# Designing a binder for the N-acetyltransferase of Virgisporangium aurantiacum

Target, the N-acetyltransferase (possibly one domain of it): MPRNPFRGTHPRPFRRMMEGMLAMSPPSRDIVLSTGSVALVPLDAGHLDDMWAAMTESAGALRGTMAWWRDDQTKNDIAAWTSYAESAWQQGTLYAFSVVDAAGGRYLGACSLENVDATRASTNLSYWVRSSATGRGIASGAARRLARWAVDDLGLARVEITMVATNAASIATARKSGAVFEGRLRNRARWSGESHDMMVFSFVPRDFTSSAG

Starting binder, a 73-residue minibinder: SNKEIVEYLRELEEFVFLLAEKKFLEAMNEFTKKYGGGARNLVIEANKAFVKFEDEVEEAFEKLIKEVEEMPD

In silico complex, binder last:
């Protein structure tokens, strides 16, 4: 059974120590990052049914393009991921967002900052859009919006987007988002027993300073 | 008193869970730096195991608290 975070009150011999451990101030979970027609909202347990439906709809497109895809994954696996993402938000190591339609709240996909590294001020940005919503600029708009938040609000110096070199859709999305191509890394990734070249794109703070266009 | 001991045990339990969650997340973050997106499935399984660990710790504290409550003051 999940623990109740509001456990009862009692004398606090450890309270000062626990307050020190919680001194980090993560971003509010109430934030909404708008791109106009879509919004990025923090991933939570309430999105589970819609996320699972979107993943099920999109299996054909996600298989072979996302390193984490498994044909035998279950809804409980996605619930475990969602639970992990909520906790990691508080620690500042992962900021997972659901991409939703601003008008009706329809679940459209995911966009996340992964492997957040406070020492290097860097992160990796990942995205996917459900199959019924592709081709509308959703992923590129979400990627740019989240990268701007990472730079402007989290103070990060570098937001990286990587994909296998055969993932033409993701490459096109990264270019459309305004991310800058940095190179092709030979045999950088491995899955299903095969090595793959990886394309690397990035955003840095000057990409969001628009004084000269 | 037994009541004071129980109160210490409840606060200790809360501290143990906060520390364990912090260390687990730190460990998973270091692990995922090595594998990137491929680590997600391993993180999923590790989180399931971590939840089972938390359940076992909660059970142990409840047993200990019951034992203290049954002790003579």
């Amino acid at each position: 059974m999940p623990r109740n975070p509001f456990r009862g009150t009692h004398p606090r011999p450890f309270r000062r120590m626990m307050e020190g451990m919680l001194a980090m101030s993560p971003p509010s979970r109430d934030i909404v990052l708008s791109t106009g027609s879509v919004a990025l909202v923090p991933l939570d347990a309430g999105h589970l049914d819609d996320m699972w439906a979107a993943m099920t709809e999109s299996a054909g497109a996600l298989r072979g393009t996302m390193a984490w895809w498994r044909d035998d994954q279950t809804k409980n696996d996605i619930a475990a991921w969602t639970s992990y993402a909520e906790s990691a938000w508080q620690q500042g190591t992962l900021y997972a967002f659901s991409v939703v339609d601003a008008a009706g709240g329809r679940y459209l996909g995911a966009c996340s900052l992964e492997n957040v590294d406070a020492t290097r001020a860097s992160t990796n940005l990942s995205y996917w859009v459900r199959s019924s919503a592709t081709g509308r600029g959703i992923a590129s708009g979400a990627a740019r919006r989240l990268a701007r938040w990472a730079v402007d609000d989290l103070g990060l110096a570098r937001v990286e987007i990587t994909m296998v070199a055969t993932n033409a859709a993701s490459i096109a999305t990264a270019r459309k988002s305004g991310a800058v191509f940095e190179g092709r890394l030979r045999n950088r990734a491995r899955w299903s027993g095969e090595s793959h070249d990886m394309m690397v794109f990035s955003f840095v703070p000057r990409d969001f300073t628009s004084s000269a266009g | 008193s037994n009541k004071e001991i129980v109160e210490y045990l409840r606060e200790l339990e809360e501290f143990v869970f906060l520390l364990a969650e912090k260390k687990f997340l730190e460990a998973m973050n270091e692990f995922t730096k090595k594998y990137g997106g491929g680590a997600r499935n391993l993180v999923i399984e590790a989180n399931k195991a971590f939840v089972k660990f938390e359940d076992e710790v909660e059970e142990a504290f409840e047993k200990l608290i019951k034992e203290v409550e049954e002790m003579p003051d």

Every structure and every change in binding described here is computed, not measured in a lab.

## G to H at position 36, K to R at position 48

G36 sits in the binder's loop between helix 1 and helix 2, and K48 lies on helix 2. The first mutation adds a ring where there was no side chain; the second keeps the positive charge but changes its shape. The model cannot place the starting design reliably on the target, so neither old residue has a known contact.

Carrying both mutations, the binder is predicted to bind worse than the starting design, which remains the best design so far. The candidate has no trustworthy placement either, so the contacts cannot explain the drop or divide the blame.

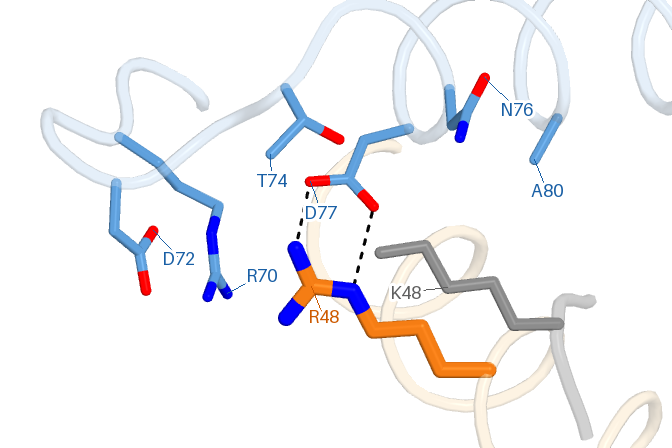
K to R at position 48, with the old side chain in gray, the new one in orange and target residues R70, D72, T74, N76, D77 and A80 in blue. Throughout, dashed lines are the polar contacts of just the one model drawn; the description keeps to bonds found in a majority of the models.

## E to L at position 13, R to K at position 40

E13 is on helix 1 and R40 is near the start of helix 2. The first mutation trades a negative charge for a greasy side chain, while the second swaps one positive residue for another. What the old residues touch is still unknown.

Scoring the pair suggests poorer binding to the target, so neither mutation is kept. With no dependable placement before or after, the cause stays open.

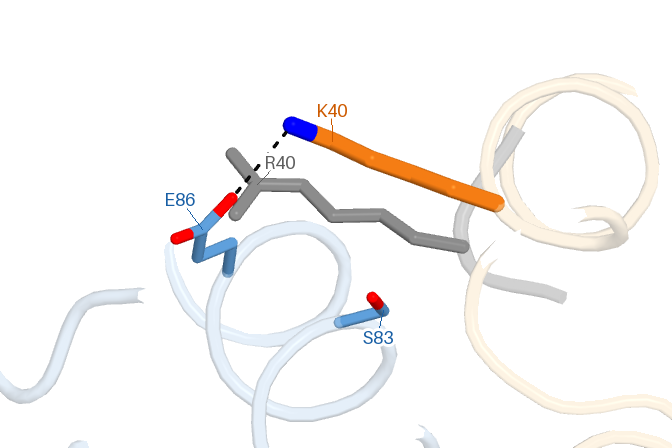
R to K at position 40, with the old binder laid onto the new pose and target residues S83 and E86 shown.

## I to L at position 44

I44 is on helix 2, and its partners are not yet known. This candidate carries a single, conservative mutation: both side chains are greasy and equal in size, but they branch at different points.

The change seems to hurt, by the model's prediction, and the best design so far stays as it was. No reliable contacts are available to say why, though the result does belong to this mutation alone.

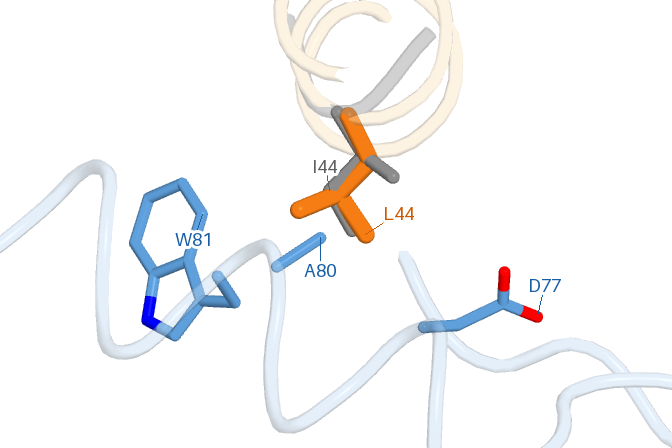
I to L at position 44, with target residues D77, A80 and W81.

## R to F at position 40

Position 40 returns, this time alone. F removes the positive charge of R40 and puts an aromatic ring in its place. The old residue's contacts remain unresolved.

Once F is in the sequence, affinity is expected to be lower, and R40 is retained. The new side chain has no settled position on the target, so its contacts offer no explanation.

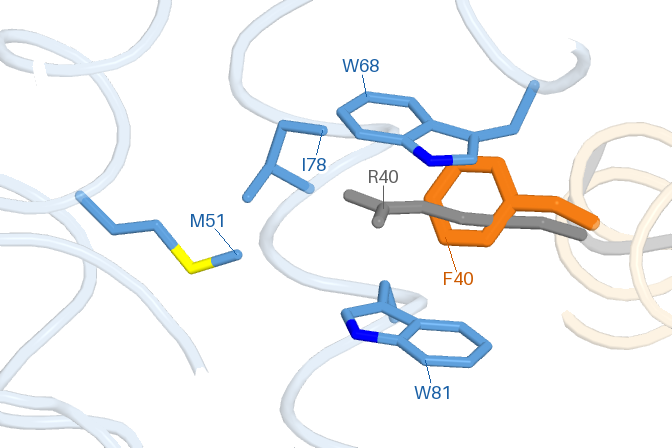
R to F at position 40, with target residues M51, W68, I78 and W81.

## Y to F at position 8

Y8 sits early in helix 1, with no established contact. Changing it to F removes one hydroxyl group and leaves the aromatic ring.

Carrying this mutation, the binder is predicted to bind about as well as the best design so far, which is left unchanged. In the model, the binder's F8 now rests against the target's F14. The hydroxyl probably matters little here, since the ring alone can make that greasy contact.

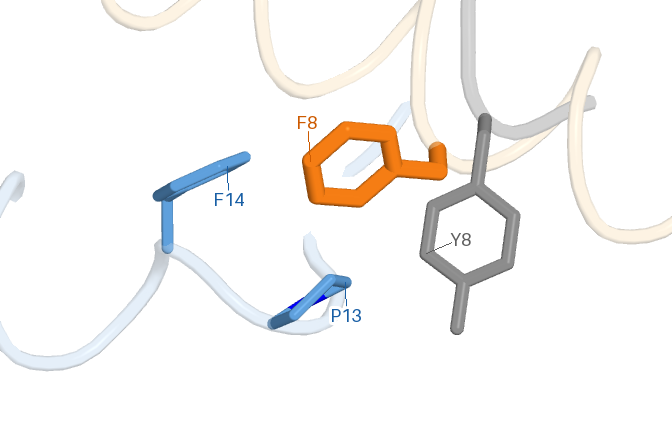
Y to F at position 8, with target residues P13 and F14.

## L to F at position 25

L25 is in the second half of helix 1, and its contacts are unknown. F is also greasy, but it is larger and aromatic.

Scoring L to F at position 25 suggests better binding to the target, and the mutation is carried forward. The binder's F25 now lies against the target's Y84, S87, A88 and Q91. The broader ring probably covers more of this surface than L does.

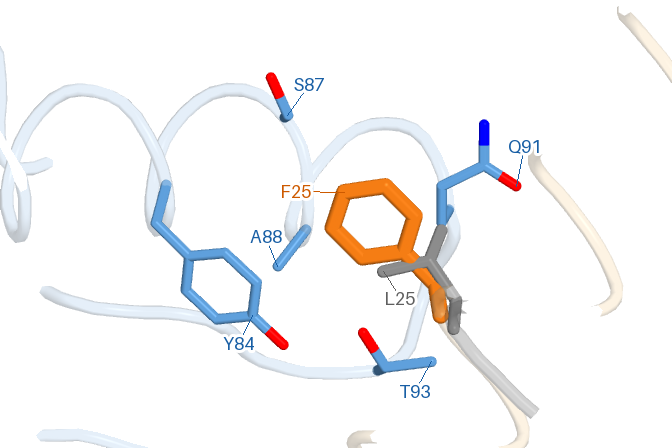
L to F at position 25, with target residues Y84, S87, A88, Q91 and T93.

## T to R at position 32, E to N at position 54

In the new best design so far, T32, near the end of helix 1, hydrogen-bonds to the target's N115. E54, on helix 2, has no lasting contact with the target. One mutation brings in a long, charged side chain; the other removes a charge.

The double change seems to hurt badly, according to the prediction, and is dropped. The model loses its reliable placement. R is much bulkier than T and may not fit beside N115, but the two mutations were not separated.

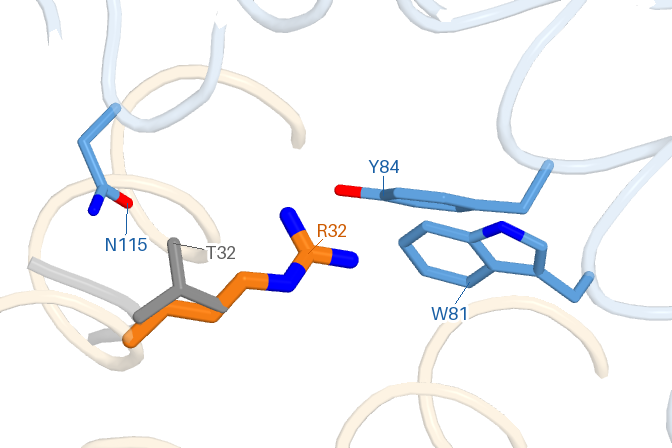
T to R at position 32, with the variant laid onto the earlier design's pose and target residues W81, Y84 and N115 shown.

## E to M at position 21

E21 is on helix 1 and makes only slight contact with the target's Q91. M replaces its negative charge with a flexible, greasy side chain.

Once M is in place, affinity is expected to be far lower, so E21 stays. The candidate has no dependable pose. So faint a contact with Q91 does not account for so large a loss, and the reason remains unclear.

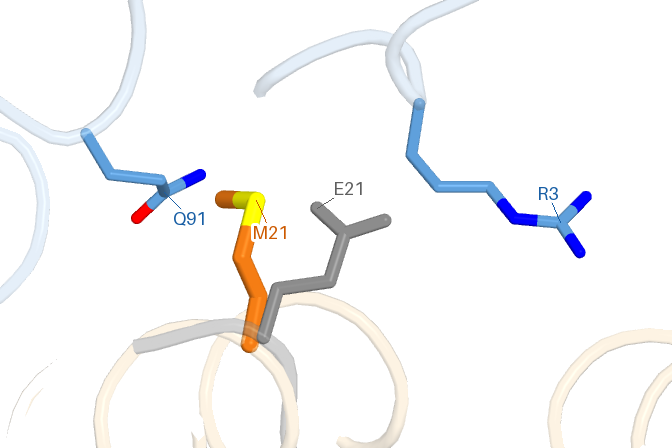
E to M at position 21, with the variant laid onto the earlier design's pose and target residues R3 and Q91 shown.

## T to S at position 32, N to Y at position 47

T32 still holds its hydrogen bond to the target's N115. N47, on helix 2, sits against the target's Y84. S is a smaller relative of T, while Y is far larger than N and brings both a ring and a hydroxyl.

Carrying the pair, the binder is predicted to bind far better than the best design so far, and both mutations are carried forward. S32 keeps only a light touch on N115. Y47 stays against Y84, reaches S83 as well and hydrogen-bonds to it. Elsewhere, the binder's F24 meets Y84, N41 hydrogen-bonds to the backbone of W68, and K48 forms a salt bridge with D77, while N29 loses its packing against N115. Y47's size and mixed character probably suit this spot, though the gain belongs to the pair.

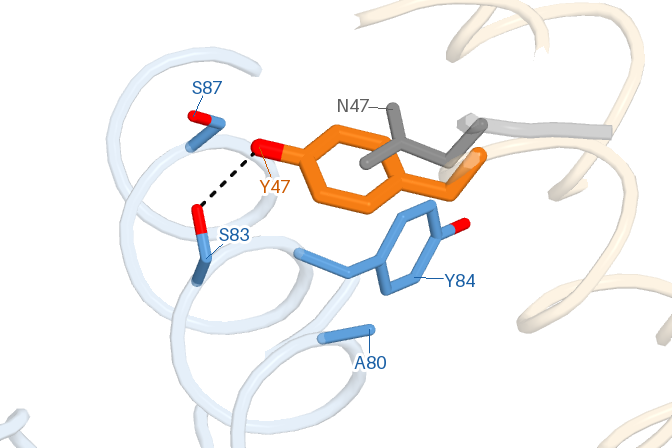
N to Y at position 47, with target residues A80, S83, Y84 and S87.

## L to I at position 12, N to Y at position 41

L12, on helix 1, only grazes the target's F14. N41, near the start of helix 2, hydrogen-bonds to the backbone of W68 and leans on R70. Y at position 41 offers a bigger surface, but is the hydrogen bond worth more?

Scoring the pair suggests better binding to the target, and both mutations join the best design so far. I12 now rests more firmly against F14. Y41 gives up the bond to W68 but still lies against R70. The large ring may cover R70 well enough to make up for the lost bond, although the pair cannot show how much each mutation adds.

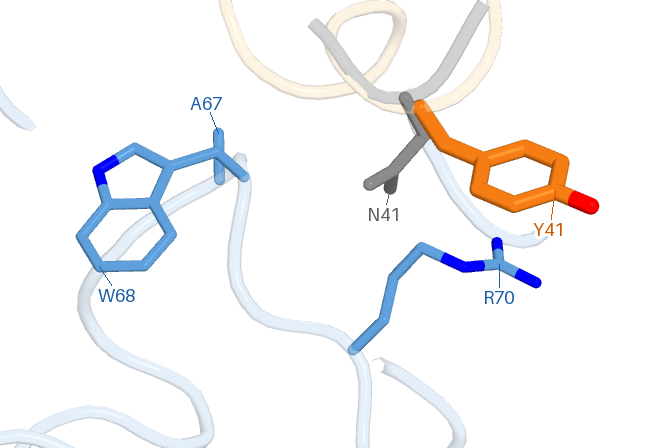
N to Y at position 41, with target residues A67, W68 and R70.

## F to I at position 15, L to W at position 19

Both positions are on helix 1, facing a methionine-rich patch of the target. F15 lies against M17, M18 and M21, and L19 against M21. One mutation shrinks a side chain and the other greatly enlarges one, but both stay greasy.

The double change seems to hurt badly in the prediction, and the best design so far is kept. The reliable pose disappears. Size and shape probably matter here as well as greasiness, but which mutation does the damage is unknown.

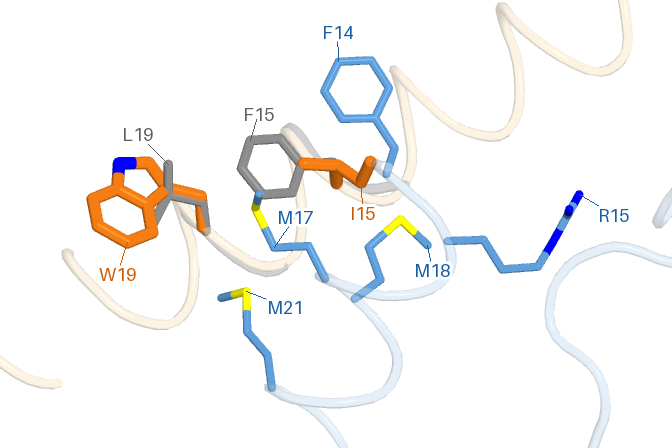
F to I at position 15 and L to W at position 19, with the variant laid onto the earlier design's pose and target residues F14, R15, M17, M18 and M21 shown.

## F to I at position 25, Y to N at position 41

F25 covers the target's Y84, S87, A88 and Q91, and Y41 rests on R70. This candidate replaces the first ring with a smaller greasy side chain and returns position 41 to N.

Once both are in the sequence, affinity is expected to be far lower, and neither is adopted. Yet I25 keeps all four neighbors and adds T93, and N41 regains its hydrogen bond to the backbone of W68. The binder shifts, however, losing E11's salt bridge with R12 and L18's contact with L22. Losing two aromatic rings may loosen its hold, but the pair leaves their shares unresolved.

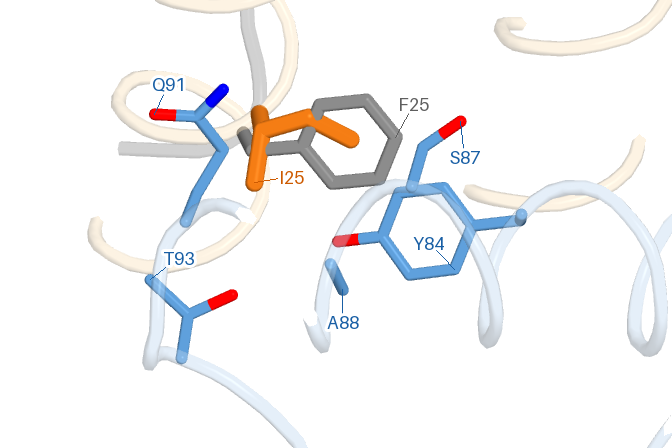
F to I at position 25, with target residues Y84, S87, A88, Q91 and T93.

## R to Y at position 40

R40 now has a clear role: it lies against the target's W68 and W81 and forms a salt bridge with E114. Y could keep the aromatic company but has no positive charge.

Carrying this mutation, the binder is predicted to bind worse than the best design so far, so R40 remains. Y40 still touches both tryptophans, but the salt bridge is gone. Contacts between L18 and L22, and between I44 and D77, are lost too. The missing charge opposite E114 is the likeliest reason.

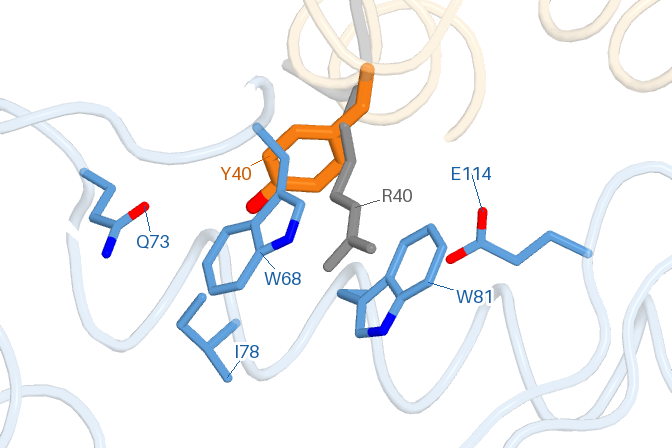
R to Y at position 40, with target residues W68, Q73, I78, W81 and E114.

## Y to L at position 8, K to L at position 33

Y8 only brushes the target's R12. K33, near the end of helix 1, sits against N115 and D117 and forms a salt bridge with D117. Both become L, which is greasy and uncharged.

Scoring the pair suggests poorer binding to the target, and the best design so far is unchanged. L8 has no lasting contact, and L33 touches only N115. The pose shifts: the binder's K22 gains L22, while I12 loses F14 and E14 loses M18. Losing the charge that pairs with D117 probably contributes, though Y8 changed too.

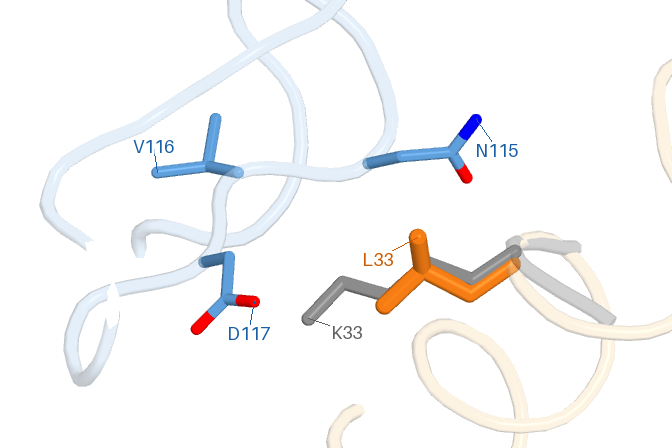
K to L at position 33, with target residues N115, V116 and D117.

## E to Q at position 14

E14, on helix 1, rests against the target's M18. Q is nearly the same size but neutral, so this candidate tests whether the negative charge matters.

The change seems to do nothing, as far as the prediction can tell, and E14 stays. Q14 keeps M18 and also touches P5. Neither of those residues carries a side-chain charge, which may be why the swap costs so little.

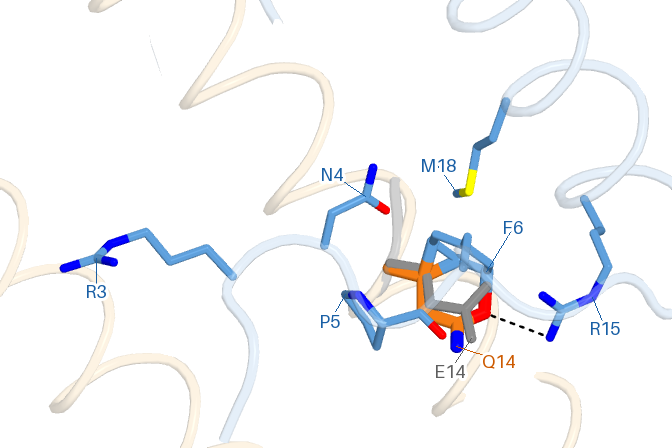
E to Q at position 14, with target residues R3, N4, P5, F6, R15 and M18.

## L to M at position 18, R to K at position 40

The binder's L18 lies against the target's M18 and L22. R40 still combines its contacts with W68 and W81 with the salt bridge to E114. M is longer and more flexible than L, and K keeps the positive charge of R.

Once both mutations are in, affinity is expected to be lower, and neither is kept. The binder's M18 holds its old contacts and adds M21. K40 keeps both tryptophans but not the salt bridge, and E11 also loses its own with R12. The lost charge pairs probably outweigh the added greasy contact, but the two mutations came together.

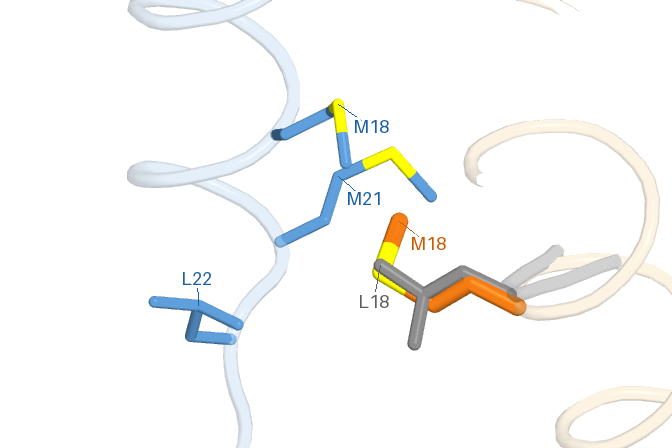
L to M at position 18, with target residues M18, M21 and L22.

## L to N at position 19, F to L at position 25

L19 rests against the target's M21, while F25 covers Y84, S87, A88 and Q91. N brings a polar group to the first spot, and the second mutation restores the starting residue.

Carrying both, the binder is predicted to bind far worse than the best design so far, which stands. No reliable pose survives. A polar side chain suits greasy M21 poorly, and L covers less surface than F, so either could contribute.

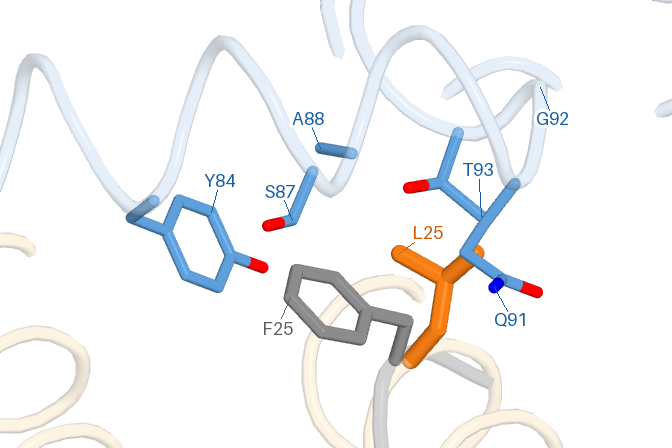
F to L at position 25, with the variant laid onto the earlier design's pose and target residues Y84, S87, A88, Q91, G92 and T93 shown.

## The overall best design

The overall best carries I12, F25, S32, Y41 and Y47. It is predicted to bind far better than the starting design, and its modelled placement is confident.

Final binder: SNKEIVEYLREIEEFVFLLAEKKFFEAMNEFSKKYGGGARYLVIEAYKAFVKFEDEVEEAFEKLIKEVEEMPD

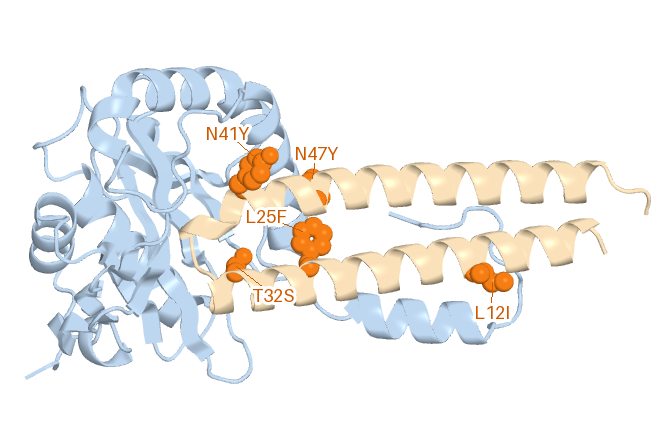
The whole final complex, with the target in pale blue, the binder in pale orange and the side chains that differ from the start as orange spheres.

## What this target wants from a binder

The predictions favor a greasy face on helix 1 against the target's F14, M17, M18, M21 and L22. I12, F15, L18 and L19 supply it. Changes at 15, 18 and 19 were tried only in pairs, but all those pairs fared worse, so these residues are best left alone. E14 is more forgiving: Q does about as well.

Around Y84, the predictions favor large, mostly greasy side chains. F24, F25, M28, V43 and Y47 gather there, and Y47 also bonds to S83. F25 has the clearest support, because L to F improved the prediction on its own. Y47 and Y41, which covers R70, arrived in successful pairs, so their separate worth is less certain.

Charge matters at the edges. R40 should stay R: F and Y each scored worse alone, and K did so in two pairs. In the final model, R40 pairs with E114, K33 with D117, K48 with D77 and E11 with R12. N29 adds a hydrogen bond to the backbone of V116. E45 sits near D77 with the same charge, a possible weak spot that no candidate tests.

The predictions advise against bulky, charged R at position 32, with the caution that it was tried only alongside another mutation. They also favor keeping I44 and E21, whose single replacements scored worse and far worse, even though the contacts do not fully explain why.